Mutating a nanobody against a DUF4325 domain-containing protein

The target, a DUF4325 domain-containing protein from Lachnospiraceae: MTIKLKSFVNDAASKTNGLKLKIKLDAALYKKENISVDFEGINKYAFPFFNHSFVLLATPYGFQEIEQIEFLNISEDGMVIYKESMENAKFISELDEKQKRDVERIVNSIFDEK

The starting nanobody: QVQLVESGGGVVQTGDSLMLSCTVSGHTSSINAVGWFRQTPRKQREFVAAIFVKDDITIYGNSVKGRFTVSRDNAKNMVYLRMNSLKPEDTAVYFCAVKVKKNVYPNLPSHYDYWGQGTQVTVSS

A model of the two together, with the target as the first chain:
Amino acid sequence: MTIKLKSFVNDAASKTNGLKLKIKLDAALYKKENISVDFEGINKYAFPFFNHSFVLLATPYGFQEIEQIEFLNISEDGMVIYKESMENAKFISELDEKQKRDVERIVNSIFDEK
Amino acid sequence: QVQLVESGGGVVQTGDSLMLSCTVSGHTSSINAVGWFRQTPRKQREFVAAIFVKDDITIYGNSVKGRFTVSRDNAKNMVYLRMNSLKPEDTAVYFCAVKVKKNVYPNLPSHYDYWGQGTQVTVSS
């Protein structure tokens, strides 16, 4: 199954757009389909998009299953941001509860300042 | 600009302790965090520890938690990495790095703005 991002989002940069992709990925993963995501026409990439799509699904499905999703037409910059978002999520998943809250507080403080 | 110089590396035996120092100079008032990373040949830099200046929050990589402690001496512009119970797996070049921008993740090398040259730590069996 191929999910064309440009058919429902304008970029790969926002939390809102990440959540839209999450819904489509979740449906496909539940059906146990082989998944490709097509980034054709996507020119902007940022961590909130990946953090609210692939990263959120790594809890219920596991990182190994999420990392088997194939990408089409993603830029080098987009691939770097994806890999960094997944590496950070793995790092956070291994932290104890106190450190997890500390990292999340630091992250939220920076975004709250915009 | 910020300049970083690591010191304290060397050759030690399994179970030994070692303390690394990072001297931070230049435009130090803008620093948000100082991190320690390590690298072996053919591998990406691995996150070791970080300390955030605002509230002295410390974050550790899972492989060193309980064994390593990061601290700072603000008066001397020094950051330390105390390494206890060293193992052969800790053998690497250790780098200190600083974040001056409010980039988000302590574990990502790309989020650090200035880097030291590195100091070698070798742990023999």

The site is mostly helical, comprising target F47 and N51 and a stretch from target E84 to E113. The starting nanobody meets it with CDR2, CDR3 and a few framework residues. Both chains are numbered sequentially, without an antibody numbering scheme. Target residues are always marked "target"; all others belong to the binder.

Every structure and effect described here comes from a computer prediction, not a measurement. Each trial mutates the parent, meaning the best design so far, and is compared with it.

Trial 1. Q: What does P106I in CDR3 do? A: Computed binding goes up, and the mutant becomes the parent. The proline only grazes target F91, while isoleucine reaches lightly toward target N88, F91, V103 and I106. Nearby, N107 gains a hydrogen bond to target N88, although Y105 loses its packing on target V107. A larger nonpolar side chain probably suits this largely hydrophobic patch, and removing proline may also let the loop settle differently.

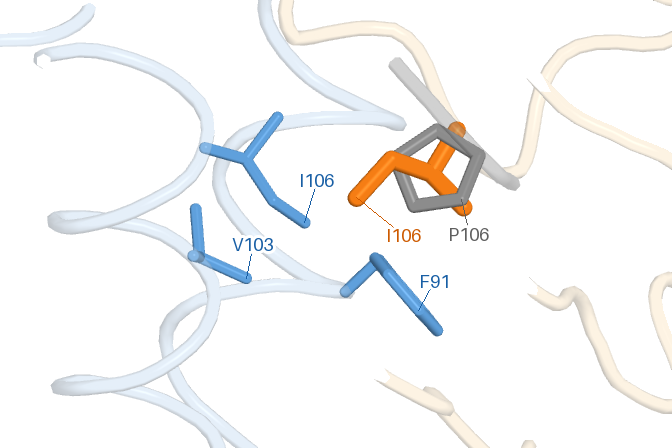
P106I beside target F91, V103 and I106, with the old side chain in gray, the new one in orange and target residues in blue. Dashes in these pictures mark polar contacts in a single prediction; only those that persist from model to model count as bonds in the text.

Trial 2. Q: How do N107P and H111Q, both in CDR3, fare together? A: They raise computed binding and are carried forward. P107 trades the asparagine's hydrogen bond to target N88 for packing on that residue, and keeps the contact with target F91. Q111 rests against target F47 as the histidine did. Proline may hold the loop in a useful shape, but neither mutation is tested alone, so the gain belongs to the pair.

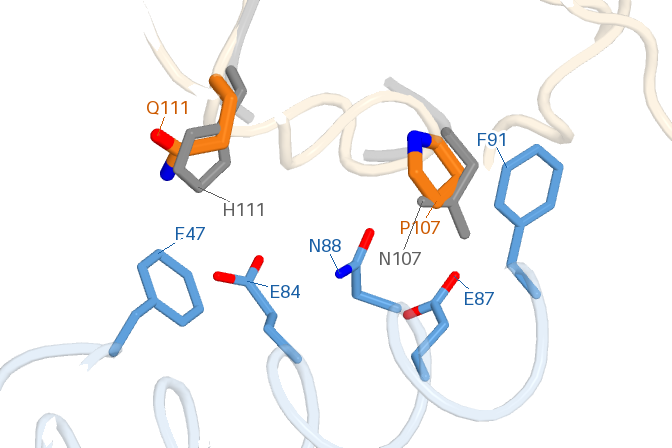
N107P and H111Q with target F47, E84, E87, N88 and F91.

Trial 3. Q: What follows from K54R and D56G in CDR2, with V100K in CDR3? A: Computed binding holds about level, so the parent stays. R54 keeps the lysine's hydrogen bond to target S109, adds one to its backbone and leans on target E113. Positions 56 and 100 have no lasting contact before or after. Some packing is lost elsewhere, including V104 on target I106, which may offset what the arginine adds.

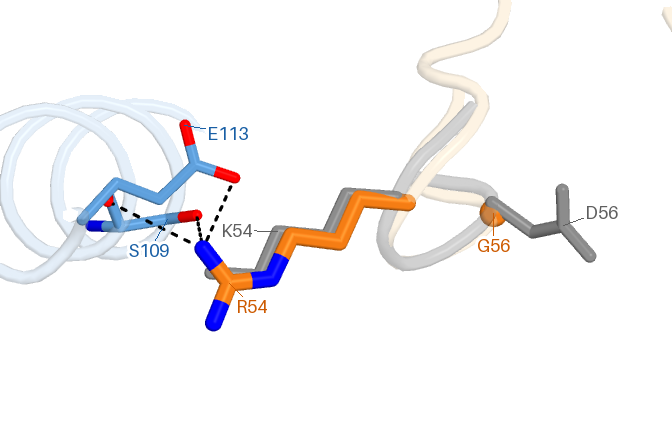
K54R and D56G with target S109 and E113.

Trial 4. Q: What is the effect of K102R in CDR3? A: There is little change in computed binding, and the parent is kept. The lysine just brushes target I110, whereas arginine forms a salt bridge with target E113. The charges match, but an exposed ion pair competes with water, which may be why it brings no clear gain.

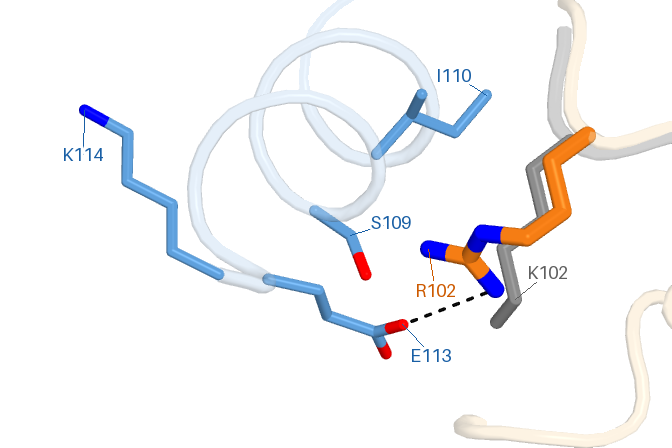
K102R with target S109, I110, E113 and K114.

Trial 5. Q: What happens with I106F in CDR3? A: Computed binding stays about the same, and isoleucine remains. In this parent I106 packs on target F91; phenylalanine does too, and extends to target I92 and V103. Meanwhile V104 comes away from target I106, and P107 from target N88. The patch seems to accept a bigger hydrophobic group, perhaps at some cost to the fit of neighboring residues.

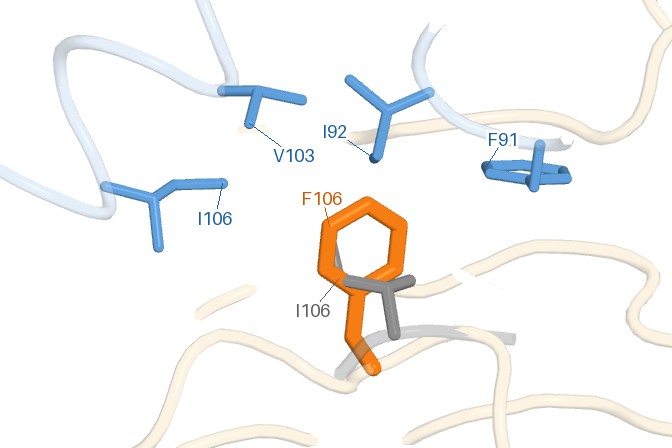
I106F with target F91, I92, V103 and I106.

Trial 6. Q: How does L108V in CDR3 compare with the parent? A: Computed binding goes down, and the mutation is dropped. Leucine lies against target F47, E84, E87 and N88, but the shorter valine reaches only target E84. New polar contacts elsewhere do not make up the difference. Leucine's reach probably matters here, letting it cover an aromatic ring and the carbon stems of polar side chains.

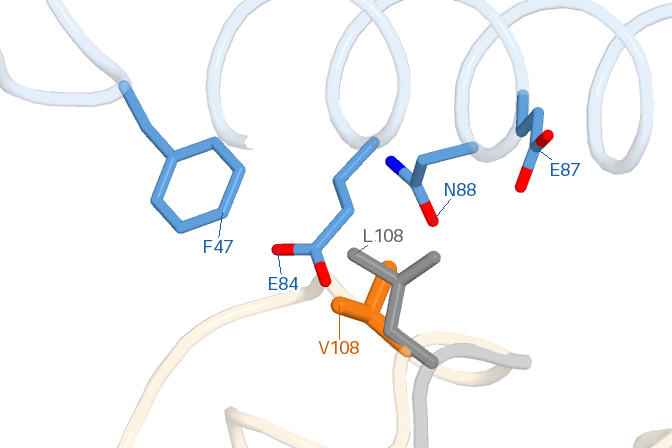
L108V with target F47, E84, E87 and N88.

Trial 7. Q: What comes of pairing K102L with I106Q in CDR3? A: Computed binding falls sharply, so the parent stands. L102 packs on target I110, which the lysine hardly reached. Q106 gives up the isoleucine's packing on target F91 and only skims target N88. A polar amide in a hydrophobic patch is a plausible cause, though this trial cannot separate the two mutations.

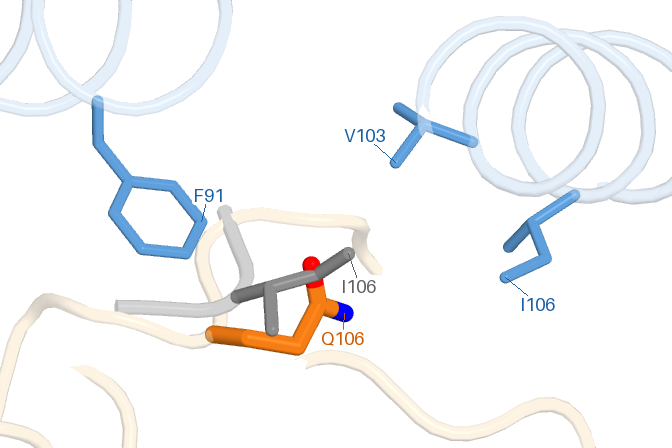
I106Q with target F91, V103 and I106.

Trial 8. Q: How does the design respond to K54R in CDR2 plus L108R in CDR3? A: The result is a large drop in computed binding, and neither is kept. R54 retains the hydrogen bond to target S109 and pairs with target E113. R108 forms a salt bridge with target E87, but the leucine's broad packing disappears. Since K54R is tolerated in the company it has in trial 3, the loss of leucine is the likelier cause.

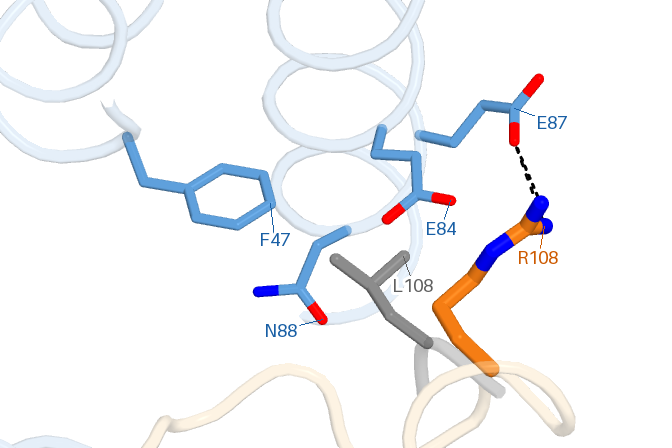
L108R with target F47, E84, E87 and N88.

Trial 9. Q: What does I106E in CDR3 do on its own? A: Computed binding goes down steeply, and the parent is unchanged. Glutamate loses the packing on target F91 and makes only glancing contact with target N88. The backbone hydrogen bond to target Q99 also shifts from Y60 to T58. A carboxylate is costly to remove from water, so this single mutation supports the inference that position 106 needs a nonpolar side chain.

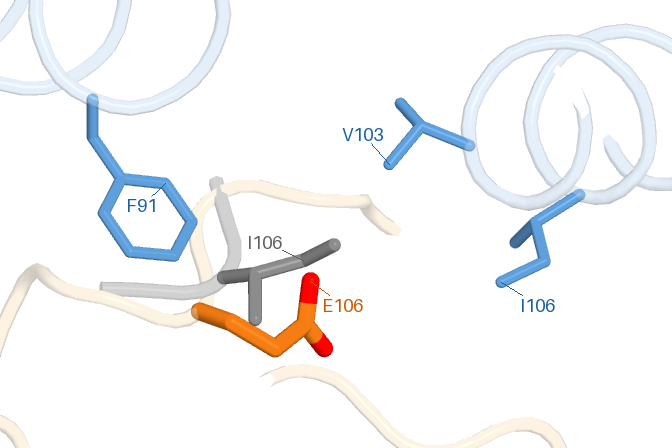
I106E with target F91, V103 and I106.

Trial 10. Q: Where do Y105F and S110Y in CDR3 leave the design? A: Computed binding ends up far lower, and both are discarded. F105 still packs on target F47 and N88 but lacks the hydroxyl that bonds to target N51. Y110 preserves the serine's hydrogen bond to target E84 and adds packing there, while L108 loses touch with target F47. Either the missing hydroxyl or the added bulk could be responsible.

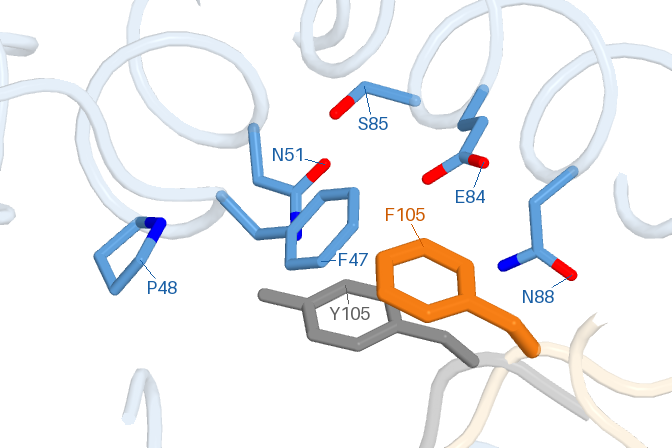
Y105F with target F47, P48, N51, E84, S85 and N88.

Trial 11. Q: What is the result of D55E in CDR2? A: Computed binding rises, making this the new parent. Aspartate scarcely reaches target S109. Glutamate, one methylene longer, hydrogen-bonds to it and packs on both target S109 and I106, although Q111 slips off target F47. The charge is unchanged, so the extra reach is the likely source of the gain.

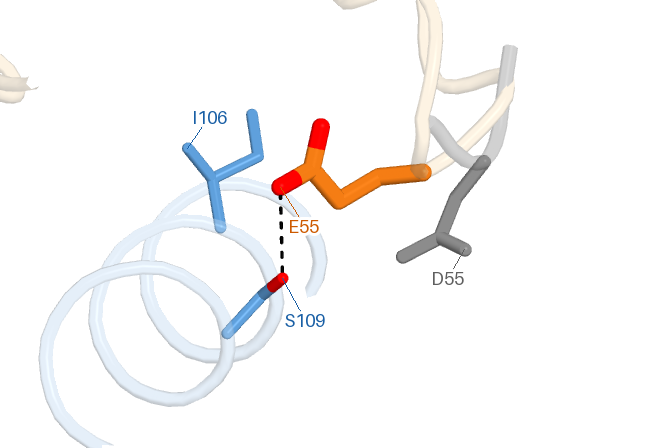
D55E with target I106 and S109.

Trial 12. Q: How do I106L and S110G in CDR3 perform? A: Together they lower computed binding and are set aside. Leucine packs on target F91 as isoleucine does. Glycine has no side chain to replace the serine's hydrogen bond to target E84, and L108 loses its contact with target N88. The lost bond or a looser loop may explain the decline, but the different shape of leucine could also contribute.

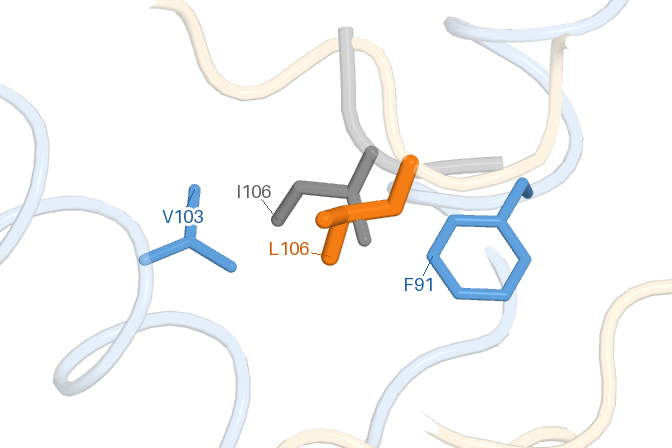
I106L with target F91 and V103.

Trial 13. Q: What happens when I57K in CDR2 joins K102W and I106A in CDR3? A: Computed binding drops a long way, and the parent is retained. In the parent, I57 packs on target D102, R105 and I106, K102 pairs with target E113, and I106 sits on target F91. The mutant cannot be placed on the target reliably, so its contacts are unknown. Disturbing both loops at once may remove too much support, but no single mutation can be blamed.

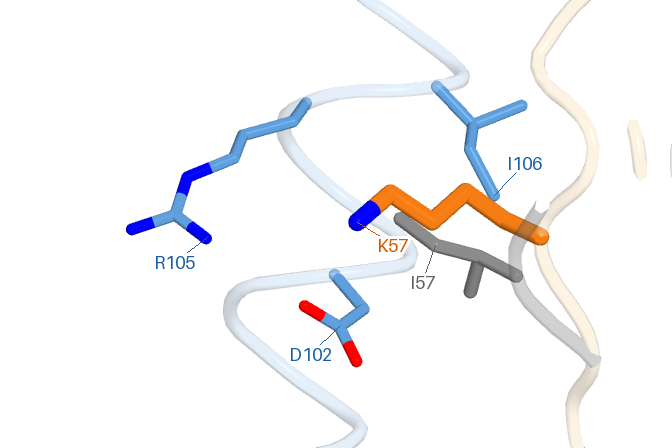
I57K with target D102, R105 and I106.

Trial 14. Q: What do K99M, K102R and V104A in CDR3 do as a set? A: Computed binding goes up, and all three enter the parent. R102 keeps the salt bridge that lysine now makes with target E113, hydrogen-bonds to target S109 and packs on target I110. A104 only brushes the surface where valine packed on target I106 and V107. Position 99 has no persistent contact either way, and E55 ends up near the like-charged target E113. K102R alone changes little in trial 4, so any benefit from it probably depends on its new surroundings.

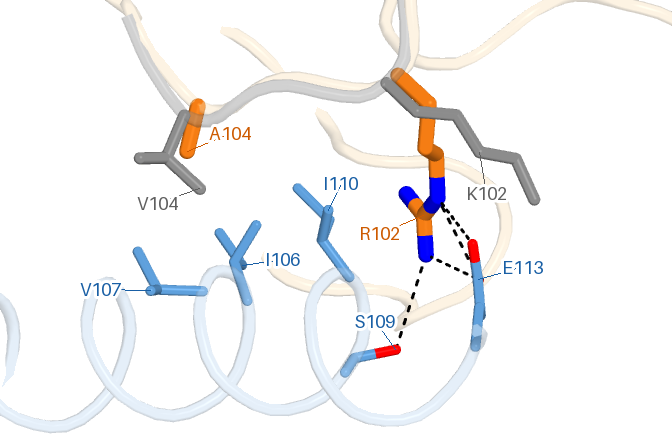
V104A and K102R with target I106, V107, S109, I110 and E113.

Trial 15. Q: What is the effect of K54R in CDR2 with L108N in CDR3? A: A steep fall in computed binding leaves the parent in place. Arginine simply repeats the lysine's salt bridge with target E113. Asparagine keeps contact with target E84 but loses target F47, E87 and N88. As with valine and arginine at position 108, the lost leucine packing is the most plausible explanation.

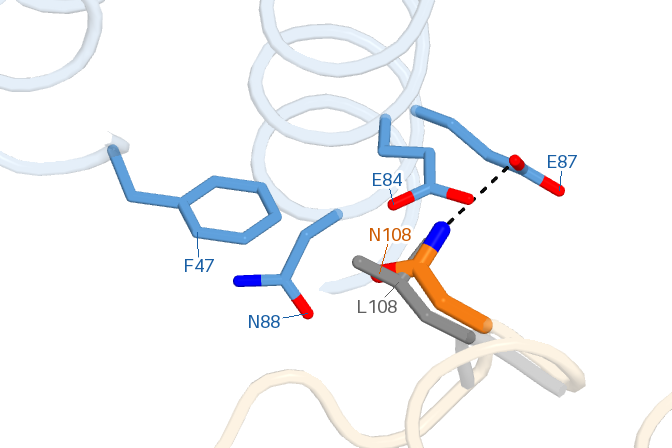
L108N with target F47, E84, E87 and N88.

Trial 16. Q: How does I57V in CDR2 fare alongside N103H and L108G in CDR3? A: Computed binding goes down heavily, and none is adopted. V57 holds on to target D102 but no longer reaches target R105 or I106. H103 packs on target F47, whereas the asparagine only grazed target I110. G108 makes no stable contact, and Y105 switches its hydrogen bond from target N51 to target E87. Removing the leucine may let the loop rearrange, though the three effects cannot be separated.

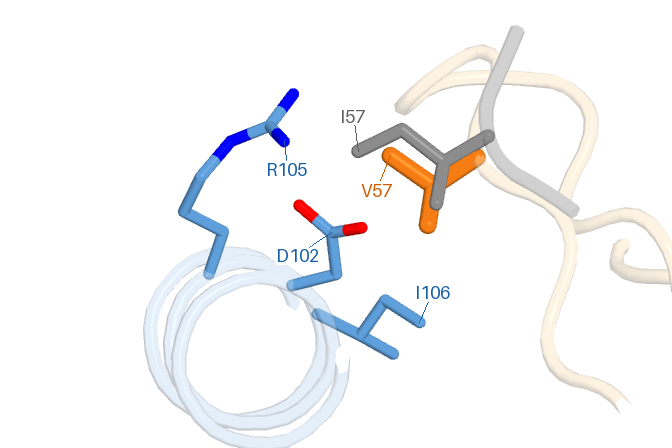
I57V with target D102, R105 and I106.

Trial 17. Q: What does S110R in CDR3 bring? A: Computed binding is essentially unchanged, so serine stays. Arginine replaces the hydrogen bond to target E84 with a salt bridge and packing on the same residue. Either polar partner appears to serve this glutamate, and the longer side chain may pay for its added contact in lost flexibility.

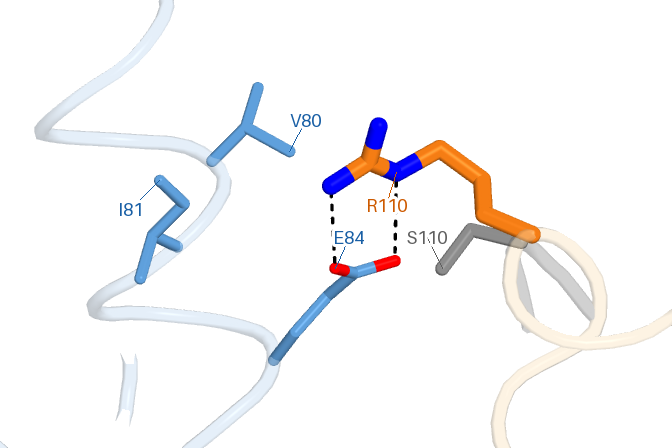
S110R with target V80, I81 and E84.

Trial 18. Q: What follows from I59Y in CDR2? A: Computed binding declines, and the parent is kept. Tyrosine retains the isoleucine's packing on target F91, L95 and V103, adds target Q99, and hydrogen-bonds to the backbone of target Q99 and V103. However, E55 stops packing on target S109, and I57 on target R105. The larger ring may nudge CDR2 out of position, outweighing its own gains.

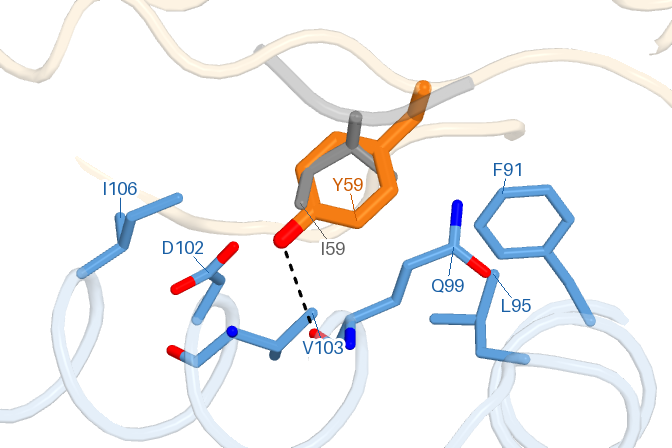
I59Y with target F91, L95, Q99, D102, V103 and I106.

The best design is the one from trial 14, carrying D55E, K99M, K102R, V104A, P106I, N107P and H111Q. Its computed binding is far above that of the start, and its interface is predicted with confidence.

Its sequence: QVQLVESGGGVVQTGDSLMLSCTVSGHTSSINAVGWFRQTPRKQREFVAAIFVKEDITIYGNSVKGRFTVSRDNAKNMVYLRMNSLKPEDTAVYFCAVMVKRNAYIPLPSQYDYWGQGTQVTVSS

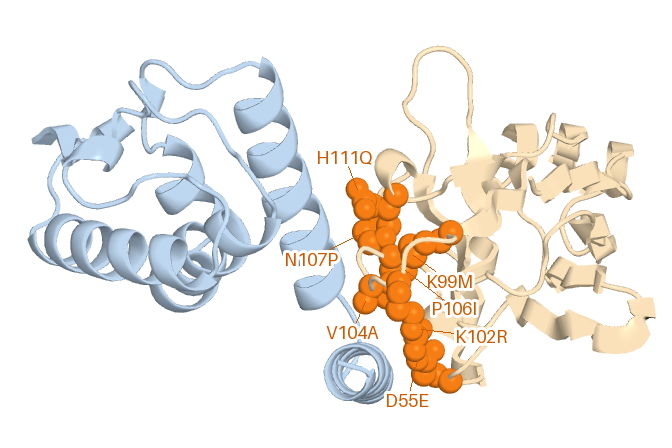
The whole final complex, with the target in pale blue, the binder in pale orange and side chains that differ from the start as orange spheres.

The predictions favor nonpolar cover for the target's hydrophobic patch. Binder F47, I59, I106 and P107 gather on target F91, while F52 and I57 lie against target I106. Position 106 does best with isoleucine or phenylalanine, and position 59 prefers isoleucine to tyrosine. Position 108 favors leucine, spanning target F47, E84, E87 and N88; every design that replaces it has lower computed binding.

Around this core, the predictions favor polar groups that reach their partners: glutamate at 55 for target S109, and serine or arginine at 110 for target E84. The best design also keeps Y105 bonded to target N51 and sets K54 and R102 against target E113, though these contacts are less directly tested. The changes to avoid are a polar or charged residue at 106, a shorter or polar one at 108, and any trade of that core packing for a salt bridge.